A binder for this site has to cover greasy side chains that lie among charged and polar ones, many of them lysines, arginines and histidines. Burying the first kind is generally favorable, while burying the second without a partner has a cost. The target is a rubrerythrin diiron-binding domain-containing protein from Clostridium.

Target sequence: MKCLICGMNININNFNVNNQGLLETNESDHIKYCPFCGVSATYLKPEDETNFKEEIYKVPTESLDENTLIILEHAMKLEIFNSDFYKAAAKLAHSLAVKETFVALSKIEYVHAIVHQKLGGFKQIPTLVDIDYSKHKSDKSLMELAENREIHAARFYEKQGNKINNTIIKEVFHALWSVEREHIQIARNY

Starting binder, an 87-residue minibinder: QDRREAFRAIQELFRAIRDLRRNGQFTRSLIRSPLERFRDRIRHHPGLQNAFERFMAAFDNDDLDDDELDDLLFDFRLDFLFYLSRQ

Folding the sequences together gives this model.
């Protein structure tokens, strides 16, 4: 099984990675989300031996206008920021369940950054200076910040997706919008 | 050195904005004072000043609702931090 958004192959050995960052957990006989980028199973297709390298994130960058490239770069930076937040929040988390959720979300957000990097043809993922989150003393405080970050991300994907003229990239943004909406629910359900 | 001071300035700006939000005082008029202090602290960084003044032009738009204001502030923070990370 292959994810059309992130291009990762899903199998018996990896279907359950990042389960703690998914709204519902994957089972070996029932995959609900891509374990790597969190998109709905509607974006997962059976492996095709001849077509597995036909990934939608490989749209030729020469076909993208300047506005679309600017939006992709901003999306990549937003995802790095959120991934770094979750990585730091995992170190600060008090409960194991919250820590595991933040680790999973950090990995999922970083995969989103890679999707944008490849779509935009950017040579590298930029690094961000470390931000100190240690004033957030409770798991509840960390989850409230997470919810706010995901609300912003969901609004970004919806607003900017409406400005993109490439239909494949619009579909990527719609898929990722849905993932960030699920992350809002994860933070709220805590 | 100057980069470190700009990083401290952005941290203090967003700390002040968070305090305003916590106190029910998240309004454009009350956020302007921390923004003006921030402007002063980056005054010898021409690249940062240009980025900040573009943000201020958008901030002065009376049509922003609270969600749009939040997004504008966050997007500015994001752009500023990545700019500092490159320098």
């Amino acid at each position: 099984m292959k994810c059309l958004i992130c291009g990762m192959n899903i199998n018996i050995n990896n279907f359950n990675v990042n389960n703690q960052g998914l709204l519902e957990t994957n089972e070996s006989d029932h995959i609900k989300y891509c374990p790597f980028c969190g998109v709905s199973a509607t974006y997962l297709k059976p492996e095709d031996e001849t077509n597995f390298k036909e990934e939608i994130y490989k749209v030729p960058t020469e076909s993208l206008d300047e506005n679309t490239l600017i939006i992709l770069e901003h999306a990549m930076k937003l995802e790095i920021f959120n991934s770094d937040f979750y990585k730091a929040a995992a170190k600060l988390a008090h409960s194991l369940a919250v820590k595991e959720t933040f680790v999973a979300l950090s990995k999922i957000e970083y995969v989103h950054a890679i999707v944008h990097q490849k779509l935009g043809g950017f040579k590298q993922i930029p690094t961000l200076v470390d931000i100190d989150y240690s004033k957030h003393k409770s798991d509840k405080s960390l989850m409230e910040l997470a919810e706010n970050r995901e609300i912003h991300a969901a609004r970004f994907y919806e607003k900017q997706g409406n400005k993109i003229n490439n239909t494949i990239i619009k579909e990527v943004f719609h898929a990722l919008w849905s993932v960030e909406r699920e992350h809002i629910q994860i933070a709220r359900n805590y | 050195q100057d980069r470190r001071e700009a990083f401290r300035a952005i941290q203090e700006l967003f700390r002040a904005i968070r305090d305003l939000r916590r106190n029910g005082q998240f309004t454009r008029s009350l956020i302007r004072s921390p923004l003006e202090r921030f402007r002063d602290r980056i005054r010898h960084h021409p690249g940062l000043q240009n980025a900040f003044e573009r943000f201020m032009a958008a901030f002065d738009n009376d049509d922003l609702d609270d969600d749009e204001l939040d997004d504008l502030l966050f997007d500015f923070r994001l752009d500023f931090l990545f700019y500092l990370s490159r320098q």

The binder meets the target mainly through helix 4, with some help from helix 1. Each variant is built on the best design so far and compared with it. All structures and binding effects here come from computation, not experiment.

## Variant 1: F52Y+F82Y

F52Y+F82Y is predicted to bind worse than the starting design. The binder's F82 packs against target K77, I80, P126 and L128, while F52, in helix 3, makes no lasting contact. The variant has no reliable modelled pose. A hydroxyl may fit poorly among the greasy neighbors of position 82, but either substitution could be responsible.

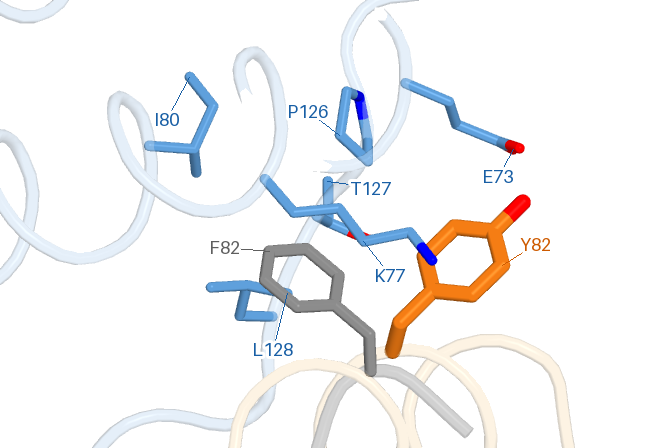
F82Y near target K77, I80, P126 and L128, with the old side chain gray, the new one orange and target residues blue. These views use one predicted model apiece and draw its polar contacts as dashes; the description keeps to bonds found in a majority of the models.

## Variant 2: D71Q

Here D71Q lowers predicted binding. In helix 4, D71 rests against target H152 and forms a salt bridge with R155. Neutral glutamine hydrogen-bonds to H152 but gives up that bridge, and the binder's D67 trades R155 for target K159. Losing both links to R155 probably outweighs the new contacts.

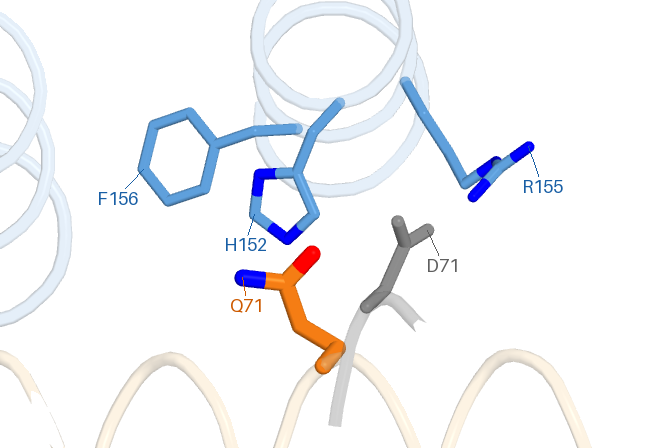
D71Q beside target H152, R155 and F156.

## Variant 3: H45S

If H45S is made, binding is expected to be comparable. This binder loop position has no consistent target contact as either histidine or serine.

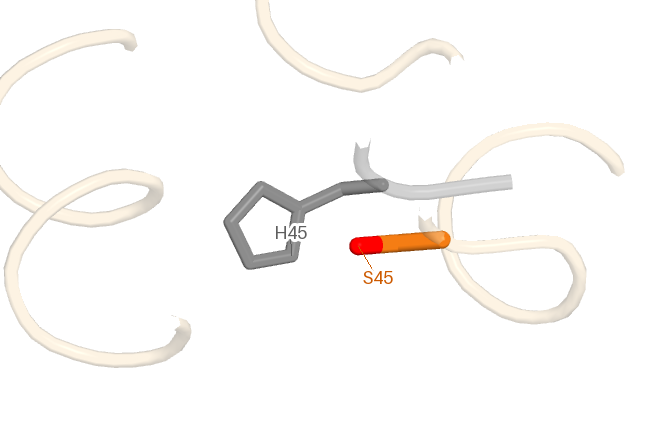
H45S, with no target residue close enough to draw.

## Variant 4: R77N+F82K

For R77N+F82K, the computed verdict is strongly detrimental, and no dependable pose emerges. Asparagine removes a binder charge close to target R149, which seems harmless in principle. Lysine replaces the ring that packs on target I80, P126 and L128 and puts a positive charge near K77. That makes F82K the likelier cause, though it is not tested alone.

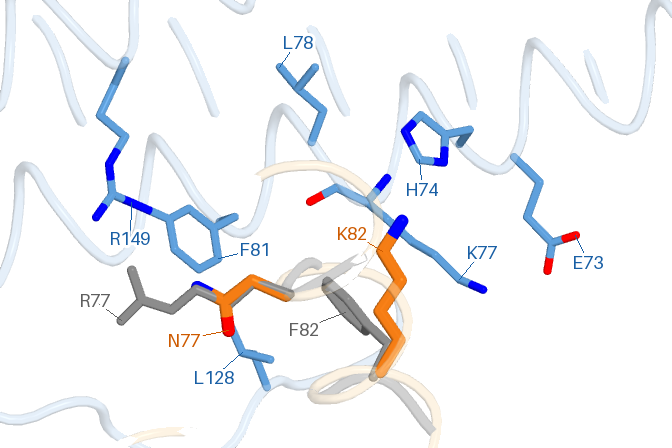
R77N+F82K laid onto the earlier design's pose, near target K77, F81, L128 and R149.

## Variant 5: D71E+L81M

Once D71E+L81M is in the sequence, predicted affinity is lower. The longer E71 still touches target H152 but pairs with K159 instead of R155, and the binder's D75 loses its hydrogen bond to H152. M81 packs on target I131, which leucine only grazes. The disturbed polar contacts may cost more than this packing repays.

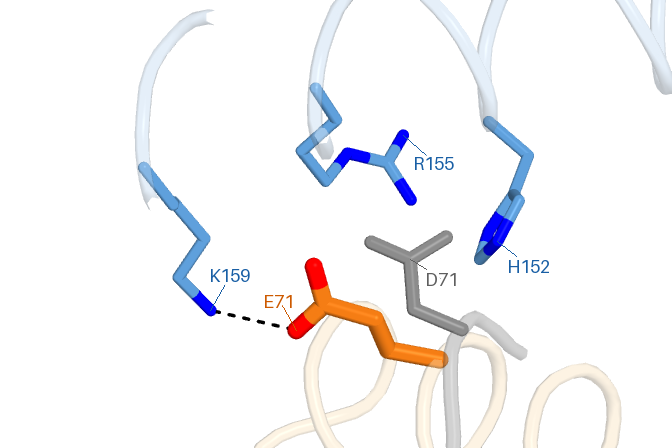
D71E beside target H152, R155 and K159.

## Variant 6: R18T

The R18T variant appears, in the model, to match the affinity of the best design so far. R18, in helix 1, leans on target K135 despite their like charges. Threonine drops both the packing and the repulsion, which may cancel. Elsewhere, binder D70 gains a salt bridge to target R155.

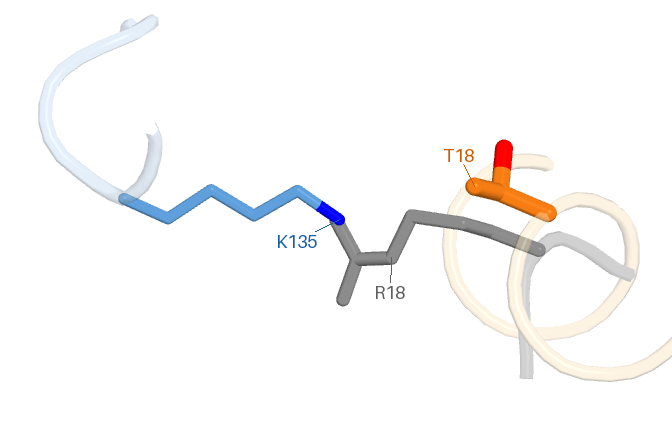
R18T beside target K135.

## Variant 7: F74Y

Against the best design so far, F74Y is computed to be roughly equivalent. Both rings pack from helix 4 onto target F81, R149 and H152, and binder D70 again picks up R155. These partly polar surroundings seem to tolerate a hydroxyl without rewarding it.

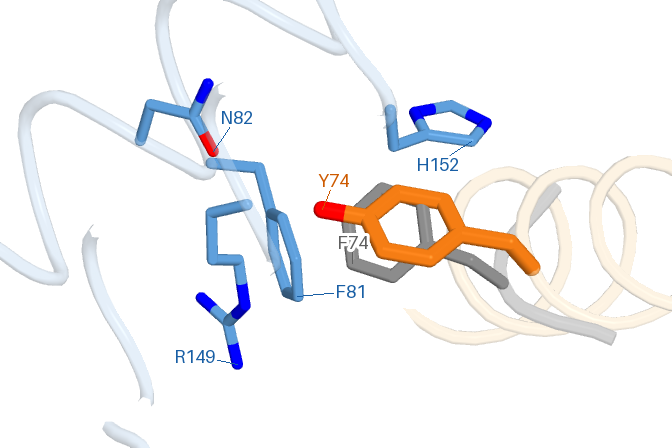
F74Y among target F81, N82, R149 and H152.

## Variant 8: L78F

Here L78F sharply lowers predicted binding. The binder's L78 sits in the middle of the helix 4 interface, against the target's H74, K77, L78 and F81. With phenylalanine the complex cannot be placed reliably, suggesting that a large, rigid ring does not fit.

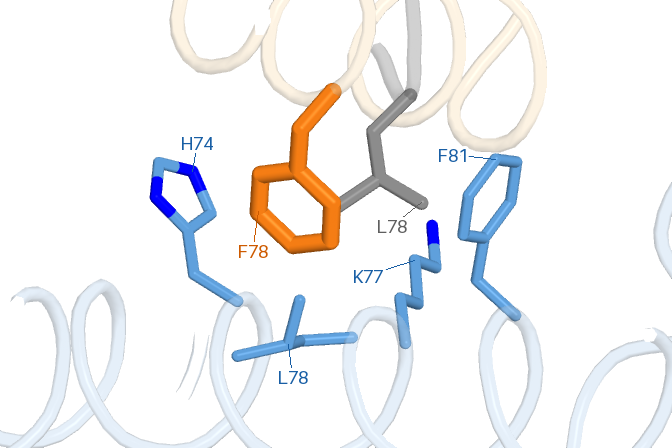
Binder L78F against target H74, K77, L78 and F81.

## Variant 9: F74D+L81K

With F74D+L81K, binding is expected to be much poorer, and the pose becomes uncertain. Aspartate removes the ring lying on target F81, R149 and H152. Lysine brings a charge to a position that brushes target F81, L128, V129 and I131. Either could spoil this hydrophobic patch.

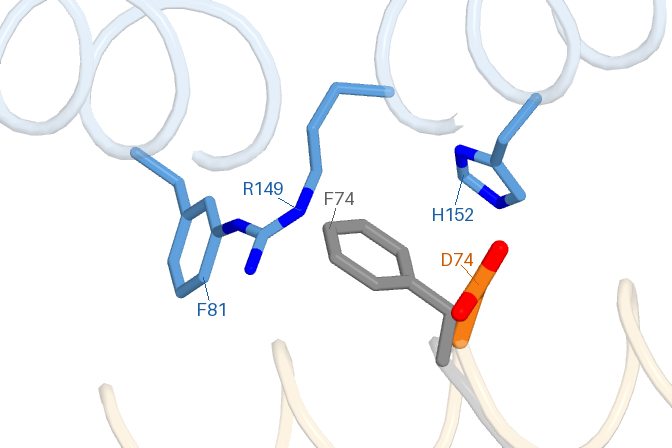
F74D laid onto the earlier design's pose, beside target F81, R149 and H152.

## Variant 10: R21N+R77I

The computed verdict on R21N+R77I is beneficial. I77 has no stable contact, but it removes the positive charge near target R149. N21, in helix 1, just reaches target N148, where arginine held no contact. Binder F14 and L81 now pack on target F81, and R18 moves from the vicinity of K135 onto L145. Less repulsion may let the helices settle closer, although neither substitution can be credited alone. Both are carried forward.

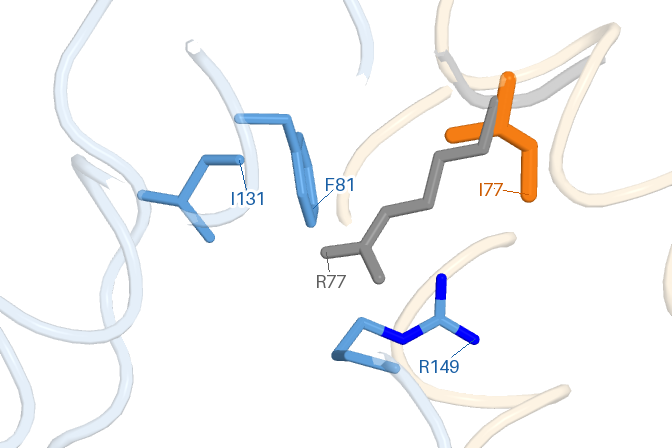
R77I near target F81, I131 and R149.

## Variant 11: F7V+R15K

Once F7V+R15K is introduced, predicted affinity is far lower. In helix 1, valine loses the packing that F7 makes on target V129. K15 presses its positive charge against target K135, which R15 only skims. Lost packing and added repulsion may both contribute.

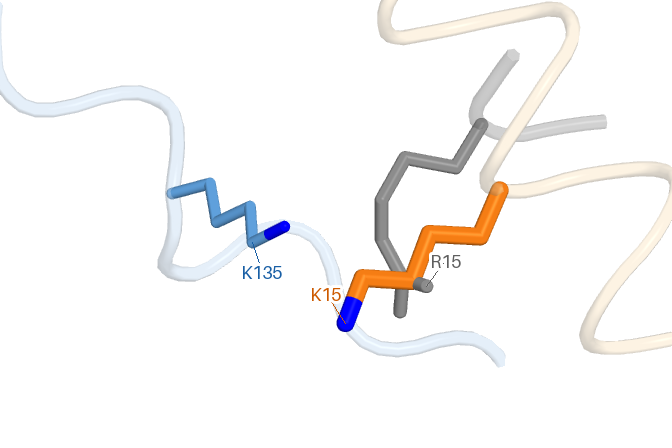
R15K beside target K135.

## Variant 12: R22Q+D71Y

The R22Q+D71Y variant seems, by prediction, to bind much more weakly than the best design so far, and it yields no trustworthy pose. R22, in helix 1, has only a glancing contact with target S141. D71Y replaces the acid paired with target R155 by a bulky neutral ring, making it the more plausible cause.

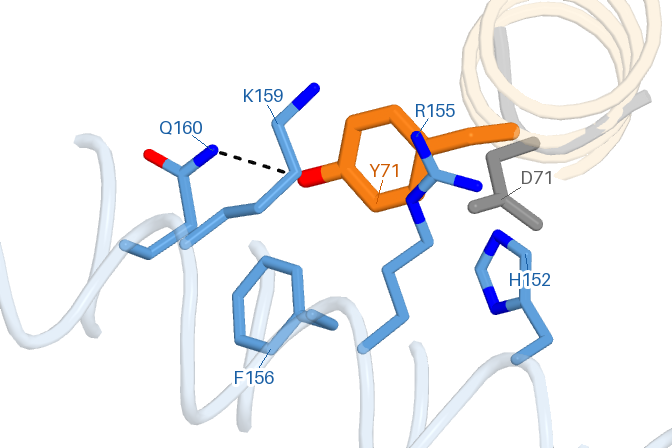
D71Y near target H152, R155, F156, K159 and Q160.

## Variant 13: D67E

Relative to the best design so far, D67E is predicted to be about equivalent. Glutamate keeps the packing and salt bridge with target R155, while binder D71 adds a bridge to K159. This helix 4 position apparently accepts either acid.

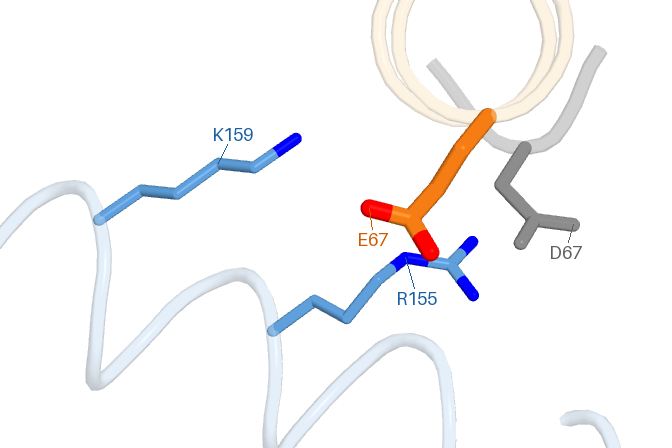
D67E beside target R155 and K159.

## Variant 14: D79M

Here D79M raises predicted binding. In helix 4, D79 hydrogen-bonds to target H74. Methionine instead packs on H74 and K77, and binder R18 gains packing on target Y133. A flexible nonpolar chain can lie along a lysine's hydrocarbon stem, and probably costs less to shield from water than an acid. D79M is kept.

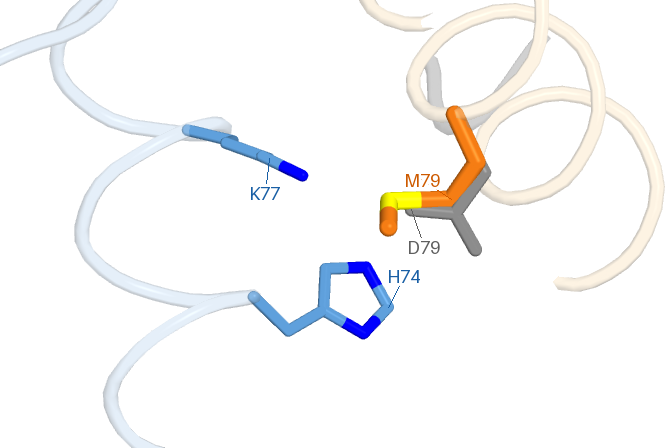
D79M against target H74 and K77.

## Variant 15: F14Y

If F14Y is added, binding is expected to be better. Both rings pack from helix 1 on target F81, I131 and Y133, so the contacts do not explain the gain. The hydroxyl may suit the polar edge near target R149. F14Y is carried forward.

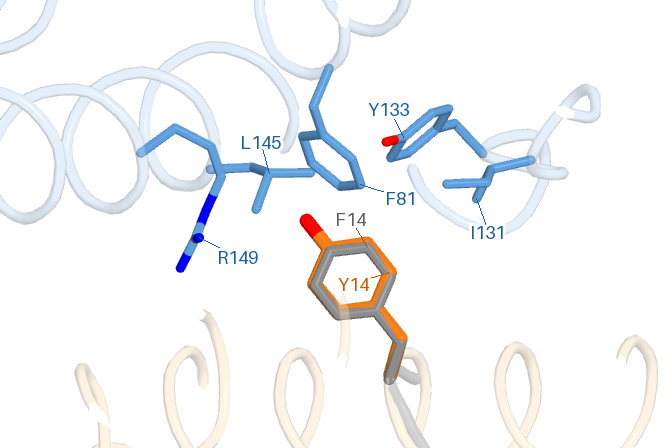
F14Y among target F81, I131, Y133, L145 and R149.

## Variant 16: L78I

For L78I, the computed verdict is detrimental. Leucine packs on the target's K77, L78 and F81, whereas isoleucine keeps only F81. Binder F74 also slips off target F81, and D75 loses its hydrogen bond to target H74. New contacts, including hydrogen bonds from Y14 to target Y133 and R149, do not make up for this. Branching close to the backbone seems to give the wrong shape here.

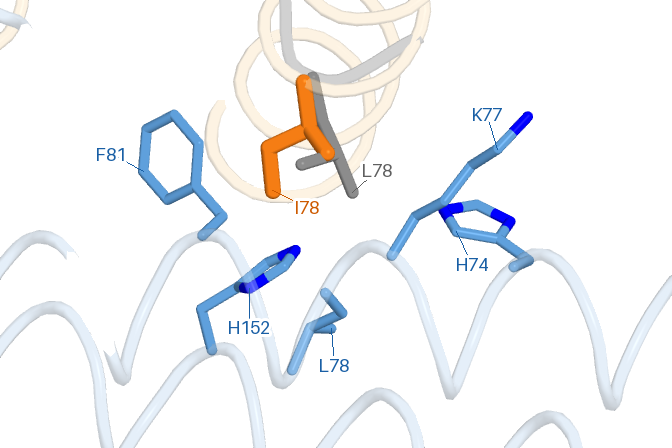
Binder L78I against target H74, K77, L78, F81 and H152.

## Variant 17: A6Y

Once A6Y is in place, predicted affinity is lower. Neither residue at this helix 1 position holds a target contact, so the contacts leave the loss unexplained.

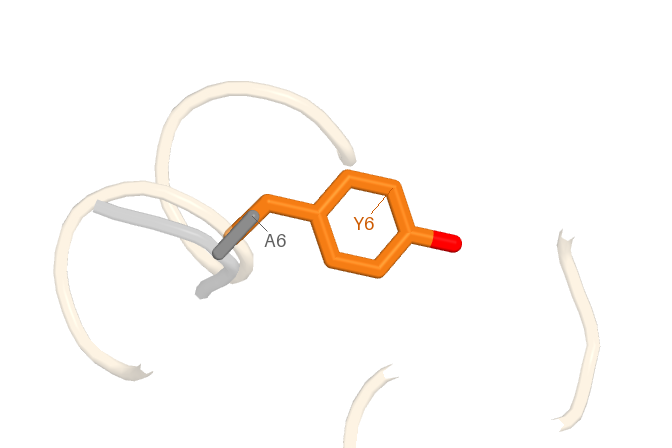
A6Y, with no target residue close enough to draw.

## What this target wants

The best design overall carries F14Y+R21N+R77I+D79M. It has a confidently modelled interface and is predicted to bind far better than the starting design.

Final sequence: QDRREAFRAIQELYRAIRDLNRNGQFTRSLIRSPLERFRDRIRHHPGLQNAFERFMAAFDNDDLDDDELDDLLFDFILMFLFYLSRQ

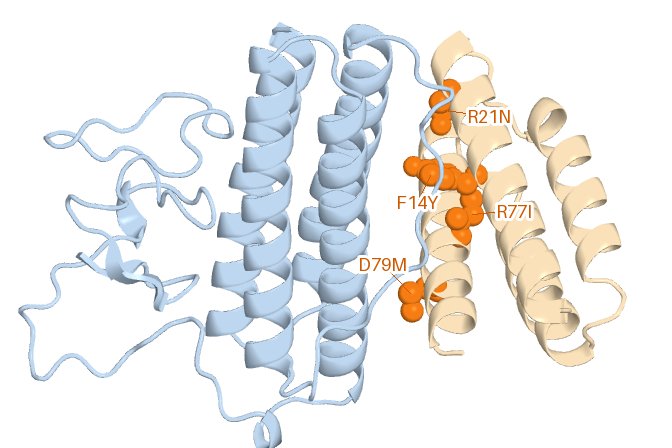
The final complex, with the target pale blue, the binder pale orange and the side chains that differ from the start as orange spheres.

The predictions favor a hydrophobic face on helix 4. It has leucine at binder position 78, phenylalanine or tyrosine at 74, and methionine at 79 against target K77. F82 covers target I80, P126 and L128, and L81 touches target F81. From helix 1, tyrosine is preferred at 14, and F7 packs on target V129.

Around this core, the predictions favor acids facing the target's basic residues: aspartate at 71 and either acid at 67, both paired with R155. The binder's D75 hydrogen-bonds to target H74 and H152, and S85 to the backbone of V129, though neither is varied. Replacing the arginines at 21 and 77 with neutral residues helps when done together.

The clearest things to avoid are phenylalanine or isoleucine at 78, glutamine at 71 and tyrosine at 6. Evidence from paired substitutions also argues, less directly, against charges at 74, 81 or 82, tyrosine at 82, longer side chains at 71, and a smaller residue at 7 combined with lysine at 15.